# Reviewing a nanobody against Endonuclease 4

An aspartate on a helix of Endonuclease 4 from Methanobacteriales sat within reach of three side chains of the starting nanobody, one from each CDR. The site around it mixed isoleucines with charged residues and exposed backbone.

Target sequence: MKIGFSSLALFMKPLDKIFQIAKKDGFAGIEILCEGPYWPRYLINNRKKLKIDEIADLAKSCNIEIFLHAPTIDLNPASMNKGIRDETEKQTIETLNLADILNAEAITTHPGMVHRRERRIRDLAIEYSIETLKNCQDYADDIGITLSIENMPKKFSYLANCPVEHKMIVENVGSSATIDWGHANTYKNPLDILKTHNIAYFHLNDNNGLKDQHLLLGEGTSNFNYEILKCIDMGIIELNSYEDVLKSKKFLITQLGSENK

Starting nanobody (VHH): QVQLQESGGGLVQAGSSLRLACAATGSDSDVLNQGWYRQAPGKQRGMVAIIKRVGKLIYADSVKGRFTISRDNAKNTVYLQMNSLKPEDTATYYCHARVLIEVGGEWVFESYWGQGTQVTVSS

The predicted pose of the binder on its target:
Amino acid sequence: MKIGFSSLALFMKPLDKIFQIAKKDGFAGIEILCEGPYWPRYLINNRKKLKIDEIADLAKSCNIEIFLHAPTIDLNPASMNKGIRDETEKQTIETLNLADILNAEAITTHPGMVHRRERRIRDLAIEYSIETLKNCQDYADDIGITLSIENMPKKFSYLANCPVEHKMIVENVGSSATIDWGHANTYKNPLDILKTHNIAYFHLNDNNGLKDQHLLLGEGTSNFNYEILKCIDMGIIELNSYEDVLKSKKFLITQLGSENK
Amino acid sequence: QVQLQESGGGLVQAGSSLRLACAATGSDSDVLNQGWYRQAPGKQRGMVAIIKRVGKLIYADSVKGRFTISRDNAKNTVYLQMNSLKPEDTATYYCHARVLIEVGGEWVFESYWGQGTQVTVSS
């Protein structure tokens, strides 16, 4: 398994510094959280000043794979507000464009949210999410970039908050899937998420099985055995501090080395 | 401006091979992707193969294992080797370049297309 981390752990640092840190500490991947200073429109419009092309070249020379997490703040592909769905589509496409400049392996997007516990609203939100994200998928196919939809924690406000719904949305959009292992650990049957087709990569974090706590890997109840880890090509450690990312990397390496082959 | 010229199309029998070439001329700074697209009668133009600036290769599922894209930077030419051709591969094949250009202080994505070359695969 290749091990990477989310830029969340080094949020606000310049991208070139983040990639230098990843090289120094032997990471094979970086997922750029495309919020704030890493907003796709800002990076594209300032690509010469920010030396974005050099970051892509550095990542290639160091065998660091690039992933992007599309912006989610004030966006919702499932919104009842068409203006918000249109802006979400636009910024997801801008994230795909940034992925093209950076030669990223994939982008991850959320399937969306509902604000009421009501079945008719959820059914309509699922329809809107599929319509919005299918337009993005068509664009992704045209430029040869992988679009990937993440499973969400078991909370009523999230779409794709269980394996069945995640699989249905992924299949209807025609996308790949990003499997968040911490989100899956909030489900009754966490391993059912692995039945999703076209898994692009994994987000790794831990919790106690009740809520999405983002604990150090190995400090919660998530199953990180060798058989699961061996099947993962790329695992992105998604934690709030870089110290915890480093500790979690050590934990994963120990699990991979301690299992009989 | 980038100008693209395709060559190598023709009429062949199923199971045959063809090699398409795309010669590029003009300024090509900030070229992100070069590739091949095809359009069959009554269908939308679709991606066949892309070669990224850094050399990564992307293929449509329908052509994987049969088609190979390559680039000769010295000749400024992109090739599509098409093996085991099927009647379903019959289409006009277009060379494409995706570039990033600066217009009025903003960066915009532009597409440049060749004129197309016909590939016809008979049973």

All the structures and outcomes described here were computed, and none was measured at the bench. Residues are numbered sequentially along each chain, without an antibody numbering scheme.

The aspartate, target D100, met binder N33, K52 and R98. Nearby, CDR3 lay against target I44 and I101, while CDR2 reached from target D57 and K60 across to I143 and G144. Each round tested one swap in the working design, meaning the best design up to that point.

## Round 1: I101→Y

Binder I101 in CDR3, distinct from the target isoleucine of the same number, was changed to tyrosine. It had made no lasting contact with the target.

The predicted effect was negative, and the swap was dropped. The tyrosine found no steady partner either, and binder I58 lost its contact with target G144. The larger ring may have altered how the loop sat, but the local contacts did not explain the result.

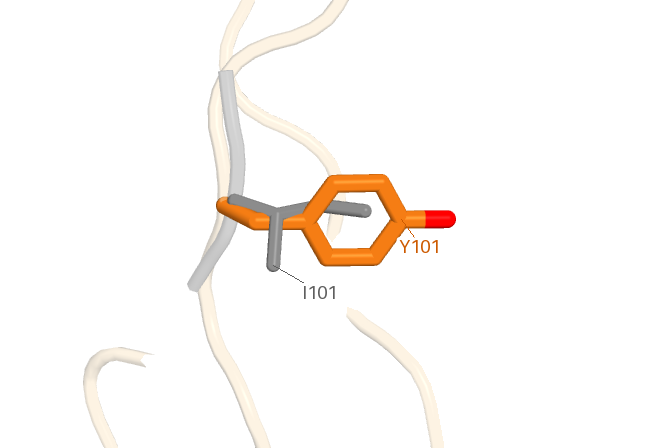
Close-up of I101→Y, with the old side chain gray and the new one orange; target residues, blue in these close-ups, are too distant to be drawn here. These views use one predicted model apiece and draw its polar contacts as dashes; the discussion ignores those that don't recur across predictions.

## Round 2: N33→R

Arginine replaced binder N33, a CDR1 residue that had formed a hydrogen bond with target D100.

The predicted effect was strongly negative, so N33 stayed. The nanobody could no longer be placed reliably on the target. Although arginine can pair with aspartate, binder K52 and R98 already surrounded this one. A third long, positive side chain probably crowded a space suited to a short, neutral amide.

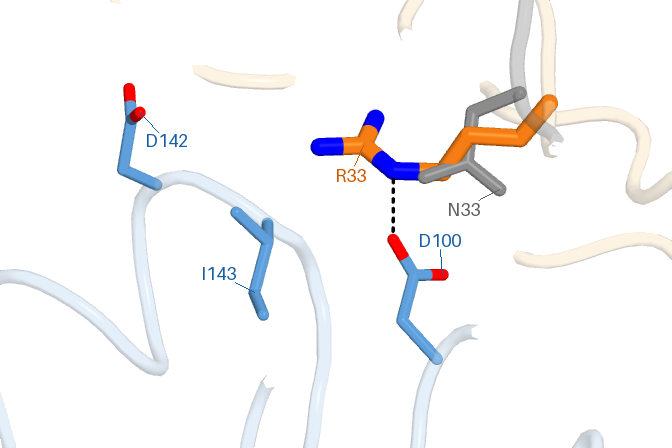
N33→R, shown with target D100, D142 and I143.

## Round 3: L100→E

Binder L100 in CDR3, which had rested against target R47 and I101, became glutamate.

This had a large negative predicted effect, and leucine was retained. No dependable model of the complex emerged. Glutamate might in principle have paired with target R47, but it also brought a charge next to the nonpolar target I101. The cost of stripping water from that charge and losing the leucine's packing likely outweighed any attraction.

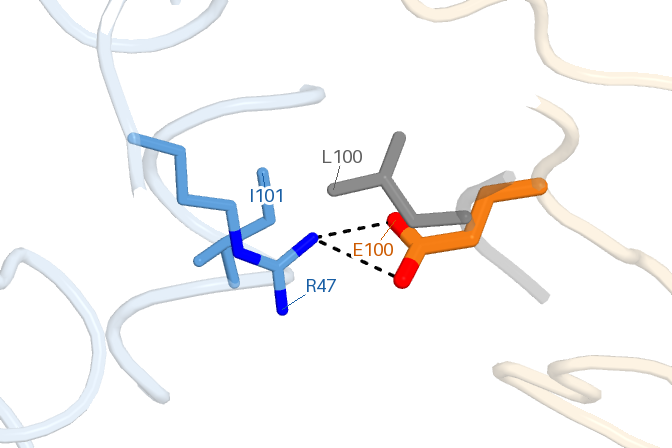
L100→E beside target R47 and I101.

## Round 4: I50→V

In CDR2, binder I50 had lain against target I143. The swap to valine shortened it by one carbon.

The predicted effect was negative by a wide margin, and the working design kept I50. The variant's position on the target was too uncertain to assign contacts. Nonpolar packing depends on close approach, so the extra reach of isoleucine may have been needed to meet target I143.

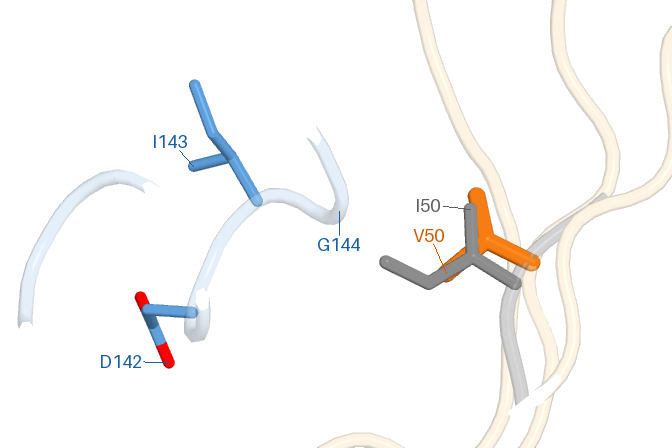
I50→V with target D142, I143 and G144.

## Round 5: I58→V

The same shortening was applied to binder I58 in CDR2, which had touched target G144.

Here the predicted effect was positive, and V58 entered the working design. Valine still lay against target G144, so the contacts offered no clear explanation. Since glycine presents only backbone, a smaller branched side chain may have covered that spot while fitting more easily among its neighbours.

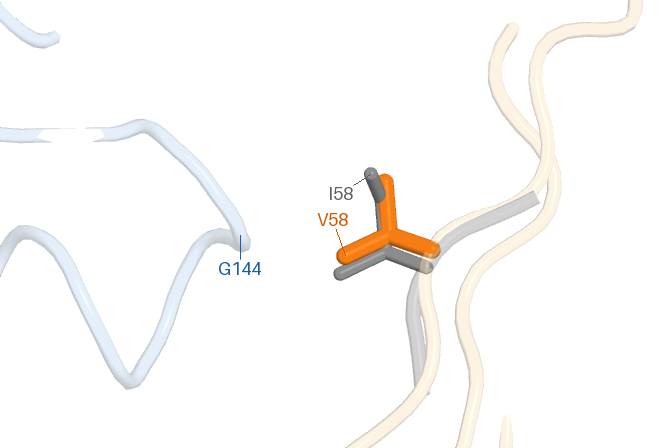
I58→V next to target G144.

## Round 6: K52→N

Binder K52 in CDR2 was changed to asparagine. The lysine had formed a salt bridge with target D100 and a hydrogen bond to the backbone of target I143.

The predicted effect was about neutral, and the swap was not carried forward. N52 made a hydrogen bond to target N103 instead. Binder R53 and K56 gained hydrogen bonds to the backbones of target D53 and A104, respectively, and binder D30 came against target R47, while binder W107 lost touch with target I44. The new contacts plausibly compensated for those given up.

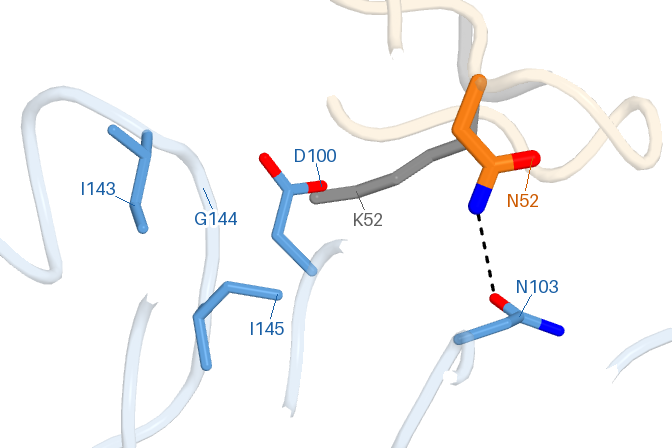
K52→N among target D100, N103, I143, G144 and I145.

## Round 7: K52→R

Binder K52, with its links to target D100 and the I143 backbone, was next replaced by arginine.

The swap had a positive predicted effect and joined V58 in the working design. R52 preserved both links, added a hydrogen bond to the backbone of target G144 and leaned on target I145. Elsewhere, binder R53 bonded to the backbone of target D53, and binder W107 touched target R47 and bonded through its own backbone to target N45. Arginine's broad guanidinium group can donate several hydrogen bonds at once, which probably suited this cluster of oxygen atoms, although the gains elsewhere may also have contributed.

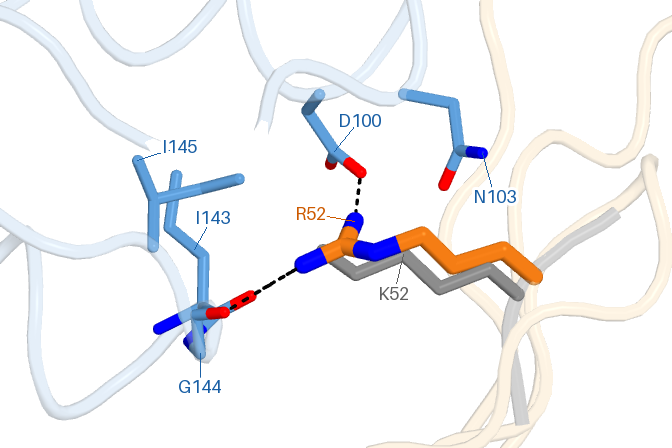
K52→R with target D100, N103 and the stretch from I143 to I145.

## Round 8: W107→V

Valine took the place of binder W107 in CDR3. The tryptophan had spread over target I44, N45, R47 and K48, with its backbone hydrogen-bonded to N45.

The predicted effect was positive, and V107 was carried forward. It kept the contact with target I44 and the backbone bond, while neighbouring binder E106 settled against target N45. The ring's wider coverage was apparently dispensable, and a compact side chain may have let the loop sit more comfortably on the helix.

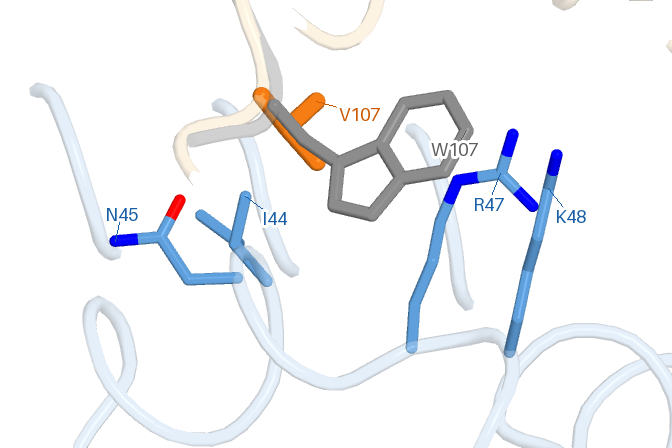
W107→V alongside target I44, N45, R47 and K48.

## Round 9: L32→V

Binder L32 in CDR1, by then in contact with target D100 and I101, was shortened to valine.

With an essentially neutral predicted effect, the swap was set aside. V32 reached only target D100. Binder R52 shifted its packing from target I145 to N103, binder R98 met target I143, and binder V107 replaced E106 against target N45, while binder F109 lost target I44. These small rearrangements seem to have balanced out.

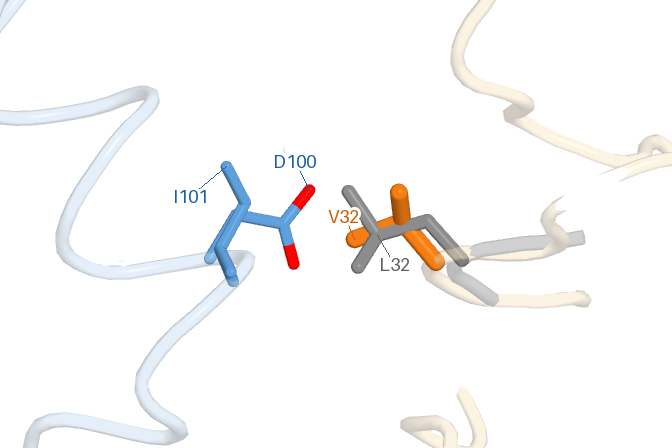
L32→V near target D100 and I101.

## Round 10: R52→H

Histidine was tried in place of binder R52, which at this stage paired with target D100, bonded to the G144 backbone and rested on I145.

The predicted effect came out roughly neutral, leaving R52 in the working design. H52 only grazed target D100 and N103, and no compensating contacts appeared. The contacts did not explain this tolerance, but as with asparagine, it suggested that a polar residue could serve here without a salt bridge.

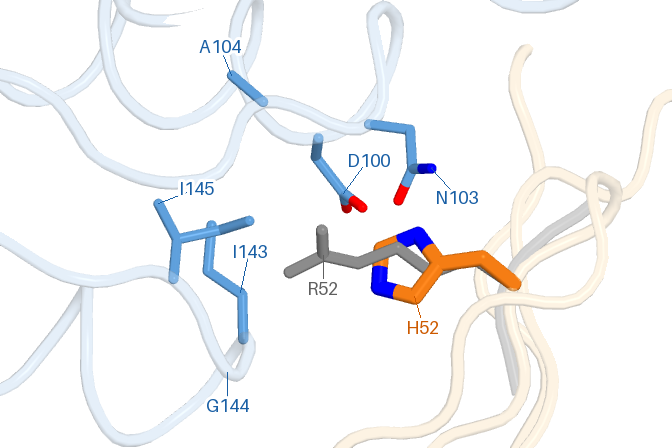
R52→H amid target D100, N103, A104 and I143 to I145.

## Round 11: G105→A

Binder G105 in CDR3 had only brushed target N45. Changing it to alanine added a methyl group.

The predicted effect was close to neutral, and glycine remained. A105 made similarly faint contact, while binder E102 gained packing and a salt bridge with target K48. That pair brought no clear benefit, perhaps because water competes well for charges at the edge of an interface.

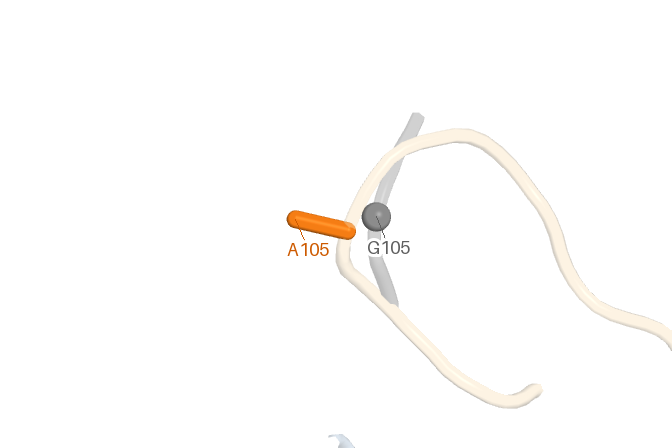
G105→A, with no target residue near enough to be drawn.

## Round 12: R98→Y

Binder R98 in CDR3 became tyrosine. The arginine had made a salt bridge with target D100 and hydrogen bonds with target N97 and Y139.

A strongly negative predicted effect followed, and R98 was kept. No trustworthy arrangement of the two proteins was found. A rigid, neutral ring probably could not reproduce the arginine's polar network, and its width may also have obstructed the fit.

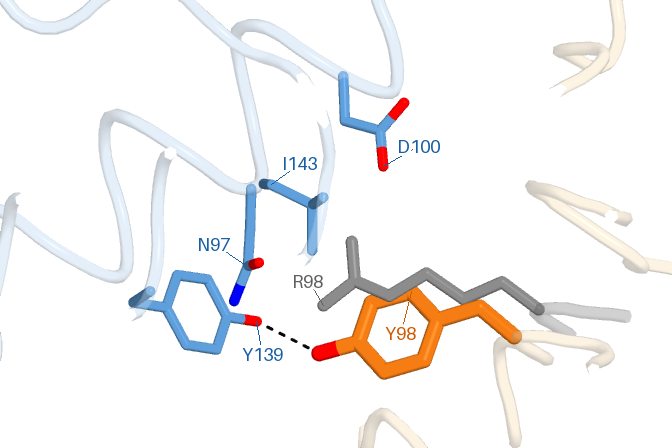
R98→Y with target N97, D100, Y139 and I143.

## Round 13: R52→F

Phenylalanine replaced binder R52, the CDR2 residue touching target D100, I145 and the G144 backbone.

Its predicted effect was negative, so the working design did not change. F52 lay against target D100, N103 and I145 without polar bonds. Binder V54 gained contacts with target D57 and N103, and binder K56 traded its salt bridge to target E105 for a bond to the A104 backbone. Binder E106 and V107 lost their links to target N45. Of the side chains tried at position 52, only phenylalanine lacked a hydrogen-bonding group, which likely made it a poorer match for these polar surroundings.

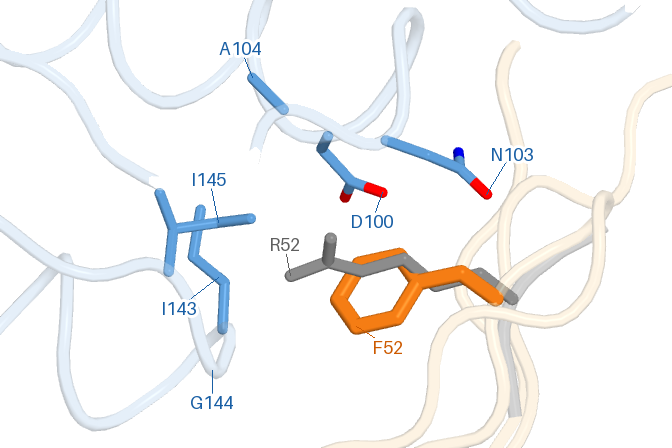
R52→F beside target D100, N103, A104 and I143 to I145.

## Round 14: F109→V

Binder F109 in CDR3, whose ring had spanned target I44, N97 and I101, was changed to valine.

The predicted effect was large and negative, and F109 stayed. V109 touched target N97 but neither isoleucine. Changes elsewhere, including a salt bridge from binder R53 to target D53 and contact between binder R98 and target I143, did not make up the difference. Valine was probably too short to cover the nonpolar patch. The aromatic-to-valine swap at binder position 107, by comparison, had preserved its isoleucine contact.

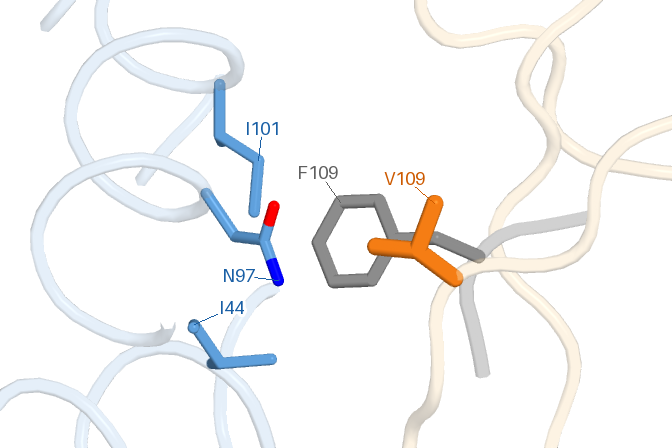
F109→V facing target I44, N97 and I101.

## Round 15: R53→G

A swap to glycine removed the side chain of binder R53 in CDR2. It had formed a salt bridge with target D57, lain along target D53 and bonded to that residue's backbone.

The predicted effect was negative, and arginine was retained. G53 had no persistent contact with the target. Losing a positive partner for this acidic stretch of helix was the likely cause, though added loop flexibility could have played a part.

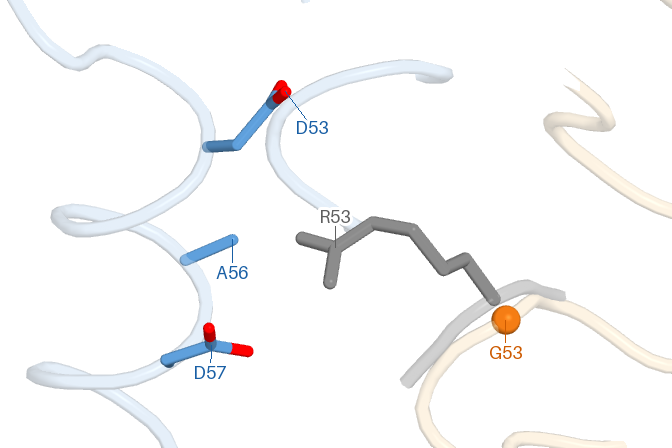
R53→G with target D53, A56 and D57.

## Round 16: R98→T

Threonine was substituted for binder R98, the partner of target N97, D100 and Y139.

The swap was negative in its predicted effect and was discarded. T98 held no steady contact. Binder R53 gave up its bonds to target D57 and the D53 backbone, pairing with the D53 side chain close to the like charge of target R47. Binder F109 also lost target I44. Both replacements for R98 thus pointed to the value of its polar network, and threonine may have cost less than tyrosine because it was easier to accommodate.

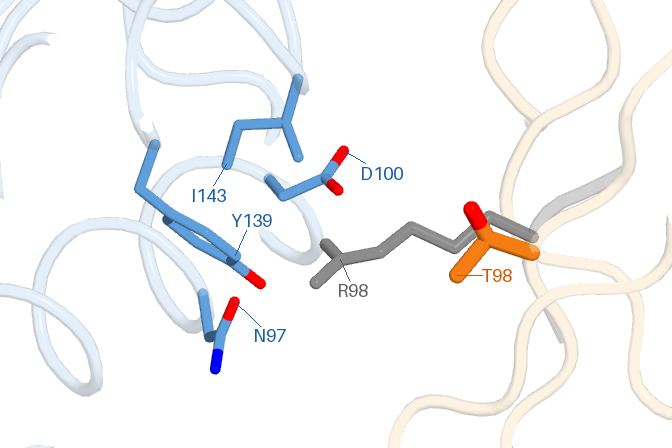
R98→T among target N97, D100, Y139 and I143.

## The final design: I58→V/K52→R/W107→V

The best design overall was the one reached in round 8, carrying I58→V/K52→R/W107→V. Relative to the starting nanobody, the combined predicted effect was strongly positive, and the interface was modelled with confidence.

Final sequence: QVQLQESGGGLVQAGSSLRLACAATGSDSDVLNQGWYRQAPGKQRGMVAIIRRVGKLVYADSVKGRFTISRDNAKNTVYLQMNSLKPEDTATYYCHARVLIEVGGEVVFESYWGQGTQVTVSS

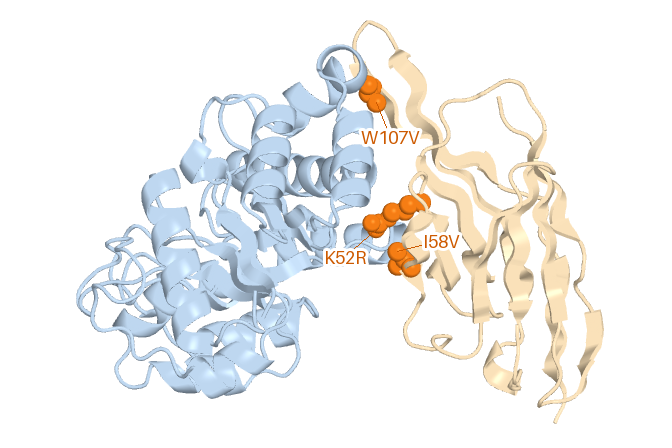
The whole final complex, with the target pale blue, the binder pale orange and the side chains changed by I58→V/K52→R/W107→V as orange spheres.

## What this target wants from a binder

The predictions favored a polar network around target D100, with a compact amide at binder position 33 and an arginine at 98 that also reached target N97 and Y139. Binder position 52 was more forgiving among polar residues: arginine improved on lysine, and histidine did about as well as arginine. At binder position 53, an arginine facing target D53 and D57 was preferred to having no side chain.

Around that network, they favored nonpolar side chains long enough to reach the target's isoleucines, with binder I50 on target I143, binder L100 on target I101, and binder F109 across target I44 and I101. Valine was preferred at binder positions 58 and 107, where it still touched target G144 and I44, respectively. Modest size changes at binder positions 32 and 105 made little difference.

The predictions weighed most heavily against arginine at binder position 33, tyrosine at 98, glutamate at 100, and shortening 50 or 109 to valine. They also disfavored phenylalanine at 52, glycine at 53, threonine at 98 and tyrosine at 101, even though that last position made no steady contact with the target.